An antibody Fv against a GNAT family N-acetyltransferase

A proline on a helix near the N-terminus is the most distinctive residue of this site, offering a rigid, nonpolar ring among alanines, arginines and acidic side chains. The target is a GNAT family N-acetyltransferase from Pseudomonadota, possibly just one domain of it.

Target sequence: MTIGVRPATDADRPVLRALFLHARRVTFDWLPAEQFHPGDFDAQTRGERILVAEDEAGAVTGFVSVWEPDAFIHHLFVAQERQREGIGHALLCAAGWPREPLRLKCLVRNERALAFYRAHGFAEAGRGSTDDGEYVLLESGHV

Starting Fv: VH: EVQLVESGGNLVQPGGSLRLSCEVSGFTIKGKLMSWVRQAPGQGLEWLSIIVRDSVILYAESVKDRFTISRPDSKNTLYLQMNSLRAEDTGTYFCARHKLSDKYDREVWGQGTTVTVSS VL: DIQMTQSPSSLSASVGDRVTITCQASQDIGSYLNWYQQKPGKAPKLLIYGASKLQTGVSSKFSGSGSGTHFTLTISSLQPEDIATYYCQQYWILSLSFGGGTKVEIK

Modelled complex:
Amino acid sequence: MTIGVRPATDADRPVLRALFLHARRVTFDWLPAEQFHPGDFDAQTRGERILVAEDEAGAVTGFVSVWEPDAFIHHLFVAQERQREGIGHALLCAAGWPREPLRLKCLVRNERALAFYRAHGFAEAGRGSTDDGEYVLLESGHV
Amino acid sequence: EVQLVESGGNLVQPGGSLRLSCEVSGFTIKGKLMSWVRQAPGQGLEWLSIIVRDSVILYAESVKDRFTISRPDSKNTLYLQMNSLRAEDTGTYFCARHKLSDKYDREVWGQGTTVTVSS
Amino acid sequence: DIQMTQSPSSLSASVGDRVTITCQASQDIGSYLNWYQQKPGKAPKLLIYGASKLQTGVSSKFSGSGSGTHFTLTISSLQPEDIATYYCQQYWILSLSFGGGTKVEIK
């Protein structure tokens, strides 16, 4: 299957809201599902560059949202049934990896995401806490 | 040619079960936004369910926990499994592919299949 | 969930009249609104998407306007073939709720 990555459009937003809501409820299963809302996507990606991954049929399979002033990956989600198909890698490349240094926060409990970023050469640059739990700050190299 | 054909509508007793089928031709339903909508006699349209991704499915509260939408990859067919049927489930059931963005070429609906729930 | 309220629920107008139907959303839905026409015994037909965009193959006698919470569908000159029930539908979220419908008749 060929993975296409393109800029998001306003027409993508209803699907992105559904994917984001579902992905957060599944990923953060220790938190009440009711605290996640469709409008969270719009609020949490405001002012960010959003790229979508799509398959040959034009179905949106994932997205990445980047706060460009800091080269900061705010969100990277892949549809649960489409994981391990290289979609996460394609989104990361489109966001600028490996040529551009990138930064992100990843919850310590999100072991799958940590493994993904470490396999892509991201290294721990700090730690902190939020209401959602302890996180690590990850940064990629400059080479 | 793009076509959606619903089948499986029938007369059924309250508490019974029924499975509706929507056979699709002219496009592959895998990855597409597909929905079920019903219309009680003389009433308006009521959205019931949409499959966004195989792992991302939404239901109307009126049918949540009783109805299940599915699309097995091998058949290019959308299903609606309806359990614990009630008189208020009586109506015509449509399957649809909605035009929700400029990316989808057109909105496509089937002609509907009629479900009657009565004793 | 987002509730969609249409008004009027029914109307009668003369051939050639300009007809306006309104739809109100329970929250801001931007321009994520569709308008459908349904004739008796038929599936709904999409007229307008994105609140104001005319679907391919639909007569330009139909037009849509509005954003946020208040939307209108206009039929510029009502004809006998326009006798139908008209529905709005929000798609801001994919719980694709419809309005209650507006039945249009010729007097």

The structures and every effect on binding described here were computed, not measured. Antibody residues are tagged HC (heavy chain) or LC (light chain), and untagged residues belong to the target. Numbering runs sequentially along each chain.

At the start, the light chain surrounded that proline, Pro14, and reached Arg17 and Pro38. HC Leu33 rested on Val15, while CDR-H2 lay across Ala18, Leu19, His22 and Glu81. This design served as the first lead.

Trial 1. Binding-wise, the HC Lys32→Ile + HC Lys103→Ile variant was predicted to be severely impaired. HC Lys32 had only grazed Ala57, and HC Lys103 had no lasting contact. Both swaps replaced a flexible, charged side chain with a branched hydrophobic one, and the variant could not be placed reliably on the target. Those sparse contacts did not explain the loss.

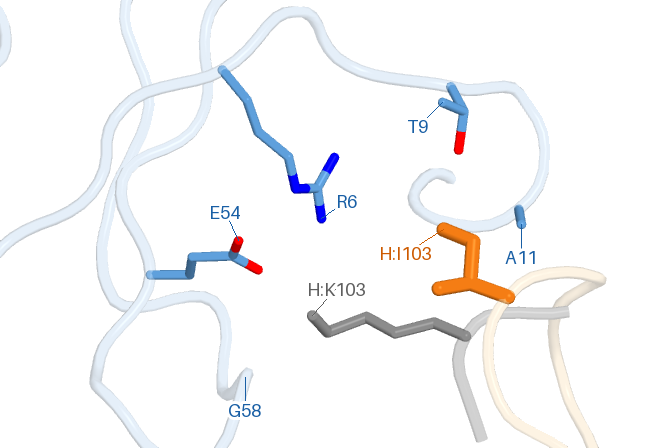
HC Lys103→Ile overlaid on the earlier pose near Arg6, Thr9 and Glu54, with the old side chain gray, the new one orange and target residues blue. The close-ups each come from a single predicted structure, whose polar contacts are dashed; the text follows the consensus of the predictions, so the two can differ.

Trial 2. HC Ser55→Arg + LC Leu94→Tyr came out far behind the current lead in predicted binding. HC Ser55 had hydrogen-bonded to Glu81 and, through backbone, to His22, while LC Leu94 sat against Pro14 and Val15. No dependable pose emerged. Arginine might seem a natural partner for glutamate, but both replacements were bulkier, and either could have crowded a close fit.

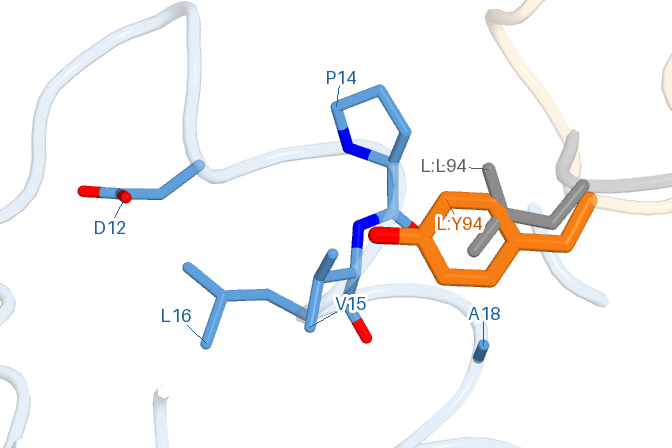
LC Leu94→Tyr overlaid on the earlier pose beside Pro14, Val15 and Ala18.

Trial 3. For HC Leu33→Ile + HC Lys103→Asn, expected binding was much weaker than the current lead's. The binding mode became uncertain. HC Leu33 had leaned on Val15, and isoleucine branches closer to the backbone, which may have spoiled that fit. However, HC Lys103 had again been replaced, so the cause remained open.

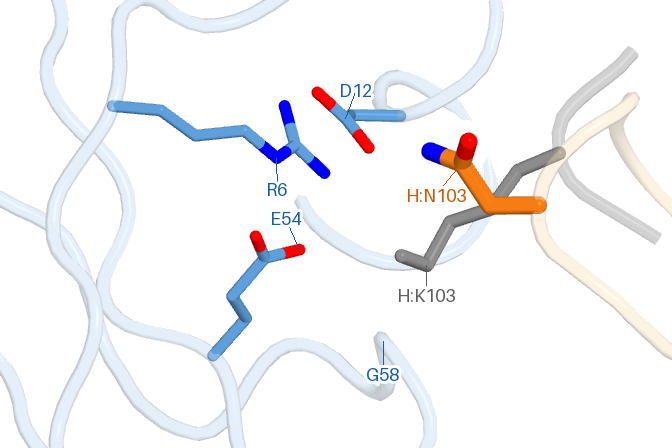
HC Lys103→Asn with Arg6, Asp12 and Glu54.

Trial 4. HC Ser101→Thr + LC Trp92→Phe improved predicted binding. HC Ser101 had merely brushed Ala11, whereas the threonine settled against Val15, plausibly helped by its extra methyl group. LC Phe92 kept the tryptophan's packing and backbone hydrogen bond with Arg17 but gave up Pro38 and Gly39, so the larger ring appeared dispensable. Neither swap could be credited alone, and both went into the new lead.

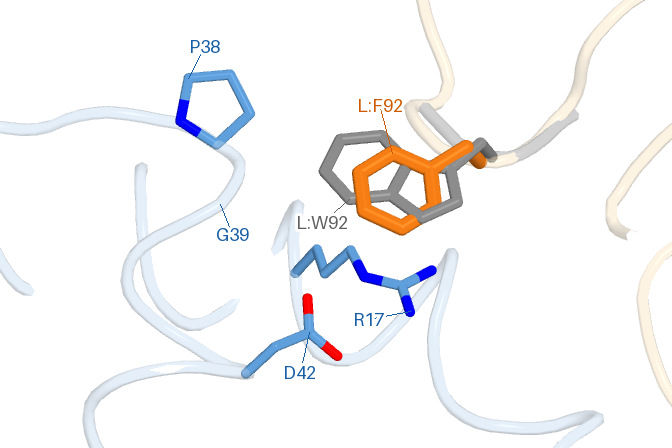
LC Trp92→Phe with Arg17, Pro38 and Gly39.

Trial 5. Set against the current lead, HC Asp54→Pro + HC Leu100→Trp was judged far worse in modelled binding. The original residues had only light contact, HC Asp54 with Glu81 and HC Leu100 with Ala11, yet the variant found no convincing pose. Proline restricts the backbone and lacks an amide hydrogen, so it may have distorted CDR-H2, though its effect could not be separated from the tryptophan's.

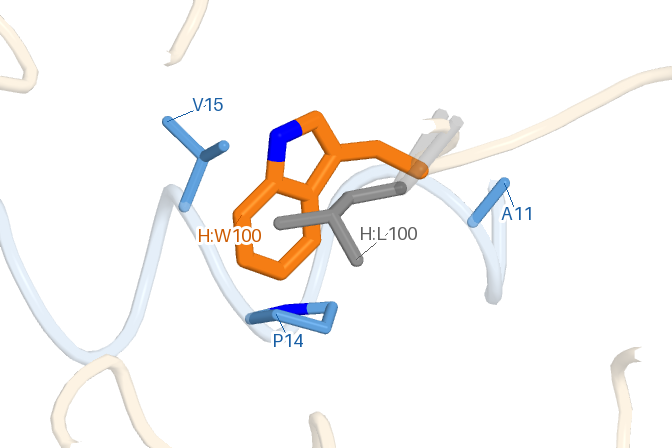
HC Leu100→Trp overlaid on the earlier pose near Ala11, Pro14 and Val15.

Trial 6. Carrying HC Gly31→Ile + HC Lys103→Ser, the binder fell below the current lead in predicted binding. HC Gly31 had skimmed Ala59, and the isoleucine now packed against Ala57. The serine removed a positive charge near Arg6 without making a stable contact. Both looked helpful locally, but HC Leu33 lost its hold on Val15, which may have outweighed them.

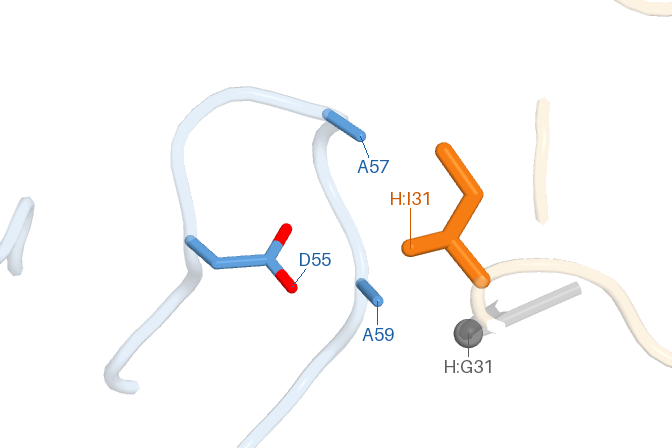
HC Gly31→Ile with Asp55, Ala57 and Ala59.

Trial 7. In binding terms, HC Ser55→Thr + LC Tyr32→Gln was modelled as badly impaired. HC Ser55 had bonded to His22 and Glu81. LC Tyr32 had hydrogen-bonded to the Asp10 backbone while lying against Pro14 and Arg17. The variant had no trustworthy pose. Glutamine can form hydrogen bonds but offers no ring to lay on a proline, and threonine's added methyl may have disturbed the serine's geometry.

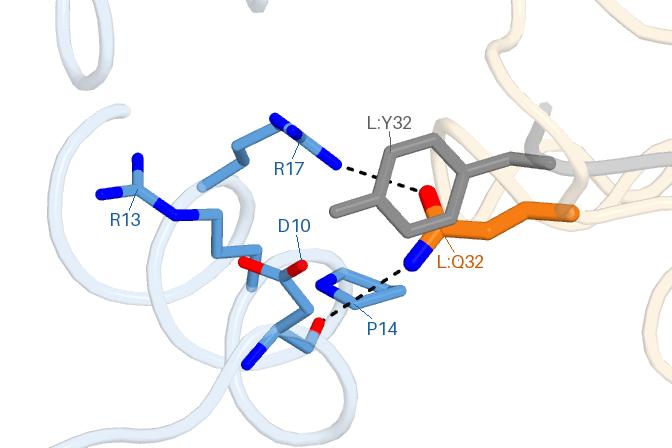
LC Tyr32→Gln with Asp10, Arg13, Pro14 and Arg17.

Trial 8. HC Asp102→Phe + LC Tyr91→Phe came out about level with the current lead in predicted binding. HC Asp102 had no persistent partner, and the phenylalanine only just reached Ala11. LC Phe91 covered Pro14 as the tyrosine had, suggesting that the ring mattered more than the hydroxyl. Neither swap was kept.

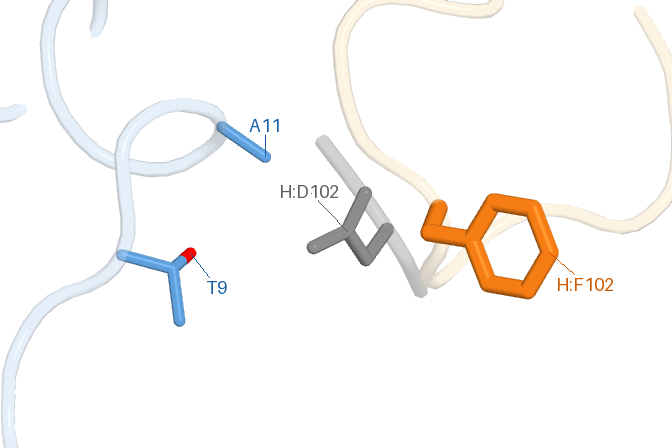
HC Asp102→Phe with Thr9 and Ala11.

Trial 9. With HC Arg53→Thr + LC Ile93→Thr, expected binding was stronger than the current lead's. HC Arg53 had packed on Leu19 and formed a salt bridge with Glu81, but it also sat close to the like-charged Arg82. The threonine hydrogen-bonded to Glu81 instead, and HC Asp54 and HC Ser55 gained backbone hydrogen bonds to it, although this put the aspartate's charge near the glutamate's. LC Thr93 touched Pro38 just as isoleucine had. A small neutral residue may have let CDR-H2 nestle in without repulsion from Arg82. The pair was carried forward.

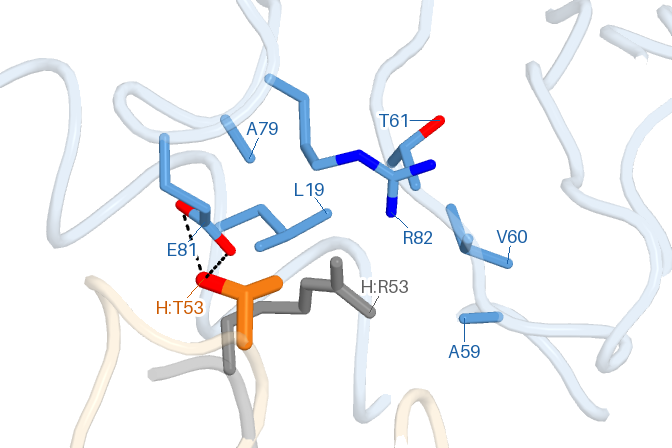
HC Arg53→Thr with Leu19, Ala79, Glu81 and Arg82.

Trial 10. HC Gly31→Ser + HC Ser55→Ile sharply worsened predicted binding. The Fv adopted a different pose, with HC Ser31 glancing off Ala11 and Val15, away from the glycine's spot by Ala59. HC Ile55 lay against Ala79 and Gln80, without the serine's hydrogen bonds to His22 and Glu81. Arginine, threonine and isoleucine here had all accompanied large losses, pointing to a need for a small polar residue, though each came with a second swap.

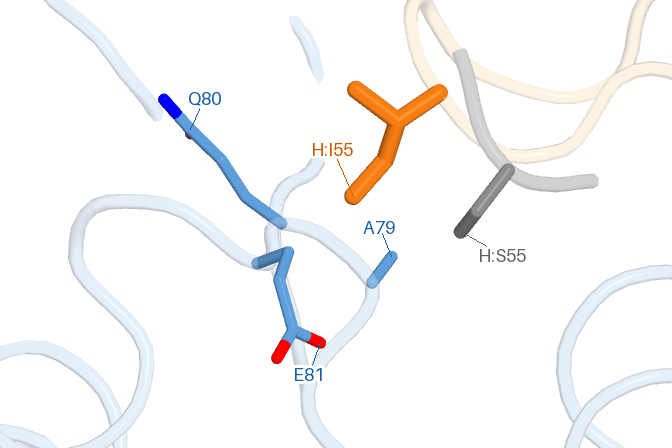
HC Ser55→Ile with Ala79, Gln80 and Glu81.

Trial 11. Compared with the current lead, HC Lys30→Arg + HC Leu100→Trp was judged roughly equivalent in computed binding. The arginine grazed Ala57, as the lysine had. The tryptophan went beyond leucine's faint touch on Ala11 to pack against Val15 and Val60, but HC Ser55 lost its backbone bond to Glu81, perhaps cancelling the gain. The lead stayed as it was. Since tryptophan was tolerated here, proline became the likelier culprit in trial 5.

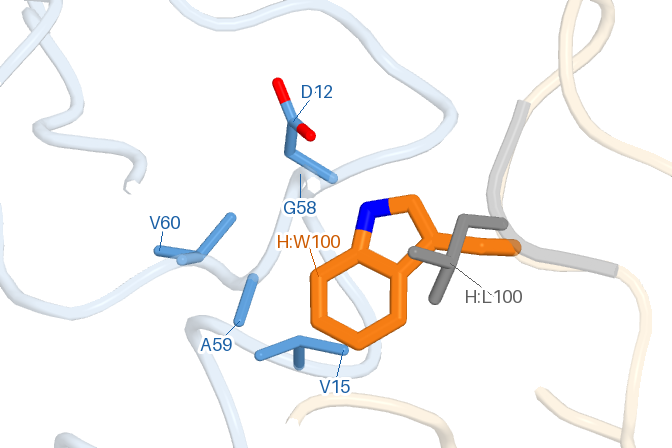
HC Leu100→Trp with Val15, Ala59 and Val60.

Trial 12. Carrying LC Phe92→Leu + LC Leu94→Val, the binder was predicted to be greatly weakened. LC Leu92 preserved the backbone bond and packing with Arg17. LC Leu94 had spanned Pro14, Val15 and Ala18, but the shorter valine reached only Pro14, and LC Thr93 came away from Pro38. New packing of HC Val52 on Val15 and HC Asp102 on Ala11 did not compensate. Shrinking both side chains probably left CDR-L3 fitting the helix poorly.

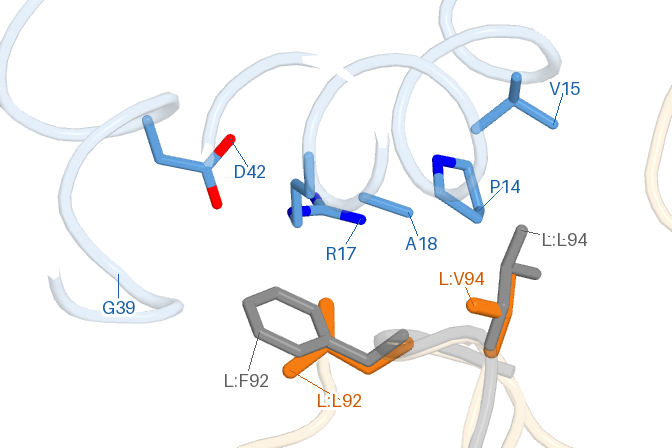
LC Phe92→Leu + LC Leu94→Val with Pro14, Val15, Arg17 and Ala18.

Trial 13. As for binding, the HC Leu100→Trp + HC Asp105→Trp variant was predicted to be improved. Where leucine had hardly met Ala11, HC Trp100 packed against Ala11 and Pro14 and hydrogen-bonded to the Ala11 backbone, a combination suited to an indole with its flat face and NH. HC Asp102 also gained a bond to that backbone. HC position 105 made no steady contact before or after. Because HC Trp100 had sat differently and brought no gain in trial 11, HC Trp105 may have helped indirectly by shaping CDR-H3. Both joined the current lead.

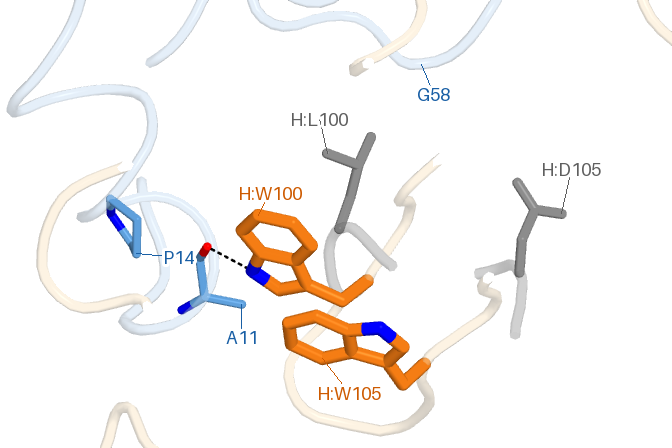
HC Leu100→Trp + HC Asp105→Trp with Ala11, Pro14 and Gly58.

Trial 14. HC Leu58→Tyr + LC Thr93→Ile finished roughly even with the current lead in modelled binding. HC Leu58 had just skirted Ala18, whereas the tyrosine bonded to its backbone and packed against Ala18 and Leu21. In exchange, HC Thr53 left Ala79, HC Val56 left Leu19, and HC Ser55 lost its backbone bond to Glu81. The restored LC Ile93 still touched Pro38. CDR-H2 seemed to have traded one set of contacts for another, and the swaps were dropped.

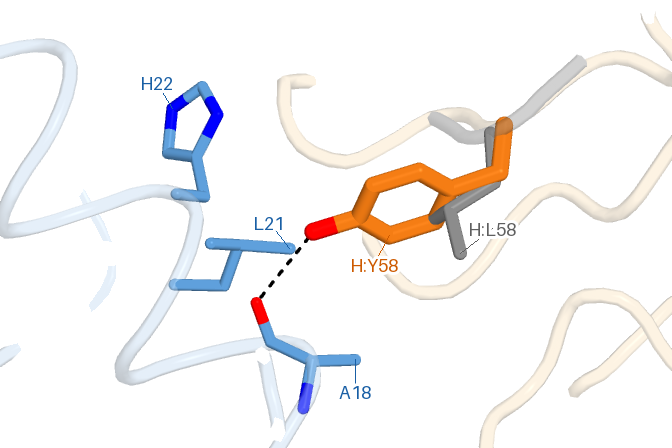
HC Leu58→Tyr with Ala18, Leu21 and His22.

Trial 15. For LC Tyr32→Arg + LC Tyr91→Leu, expected binding was far weaker than the current lead's. Both tyrosines had pressed on Pro14, with LC Tyr32 also touching Asp10 and bonding to its backbone. Without them, no credible pose was found. Aromatic faces pair well with proline rings, so losing both was a plausible cause, and the arginine might also have been repelled by Arg13 and Arg17.

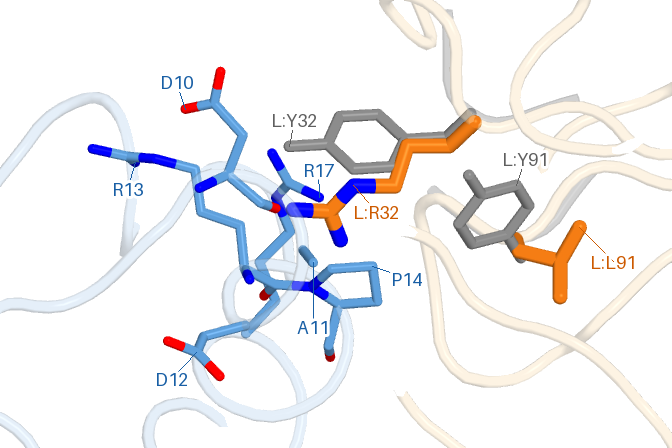
LC Tyr32→Arg + LC Tyr91→Leu overlaid on the earlier pose around Asp10, Arg13, Pro14 and Arg17.

Trial 16. HC Thr53→Lys + LC Tyr91→Thr caused a large drop in predicted binding. HC Thr53 had rested on Ala79 and bonded to Glu81, while LC Tyr91 covered Pro14. The variant's placement was unresolved. Lysine would have returned a positive charge to the vicinity of Arg82, but arginine there had been compatible with a defined pose, so losing the ring on Pro14 may have mattered more.

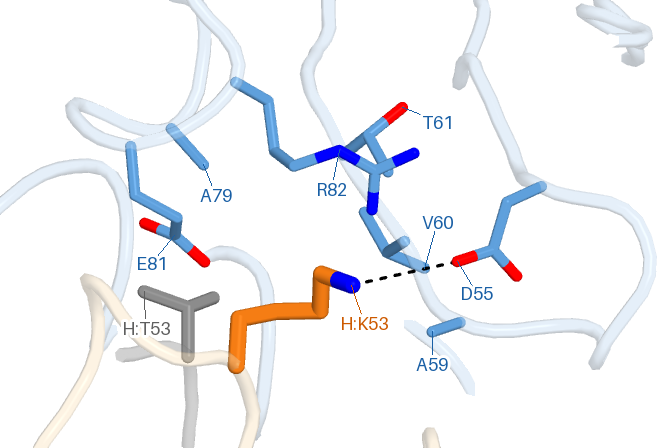
HC Thr53→Lys with Ala79, Glu81 and Arg82.

The best design overall came from trial 13, with a confidently modelled interface and far better predicted binding than the start. It carried HC Arg53→Thr + HC Leu100→Trp + HC Ser101→Thr + HC Asp105→Trp + LC Trp92→Phe + LC Ile93→Thr.

Final Fv: VH: EVQLVESGGNLVQPGGSLRLSCEVSGFTIKGKLMSWVRQAPGQGLEWLSIIVTDSVILYAESVKDRFTISRPDSKNTLYLQMNSLRAEDTGTYFCARHKWTDKYWREVWGQGTTVTVSS VL: DIQMTQSPSSLSASVGDRVTITCQASQDIGSYLNWYQQKPGKAPKLLIYGASKLQTGVSSKFSGSGSGTHFTLTISSLQPEDIATYYCQQYFTLSLSFGGGTKVEIK

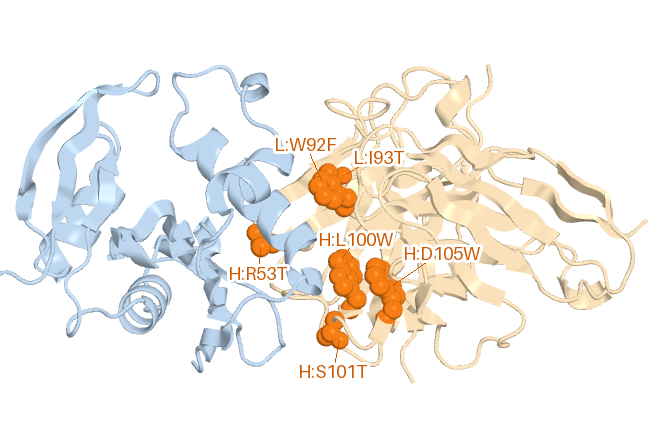
The final complex, with the target pale blue, the binder pale orange and side chains that differ from the start as orange spheres.

Bearing in mind that swaps always came in pairs, the predictions favored a nonpolar, largely aromatic cradle around Pro14. That meant tyrosine at LC 32, which also bonded to the Asp10 backbone, tyrosine or phenylalanine at LC 91, and tryptophan at HC 100 when accompanied by HC Trp105. Leucines at LC 94 and HC 33 covered Val15, and HC Val56 covered Ala18, Leu19 and His22. Phenylalanine sufficed at LC 92 against Arg17, while LC 93 accepted threonine or isoleucine against Pro38.

At Glu81, the predictions favored small hydroxyl residues, HC Thr53 and HC Ser55, supported by backbone hydrogen bonds, over long positive side chains. They argued against enlarging HC Ser55, putting proline at HC 54, removing the light chain rings from Pro14 or resizing LC Leu94. Replacing HC Gly31 or HC Lys103 also only ever accompanied predicted losses, for reasons their own contacts left unclear.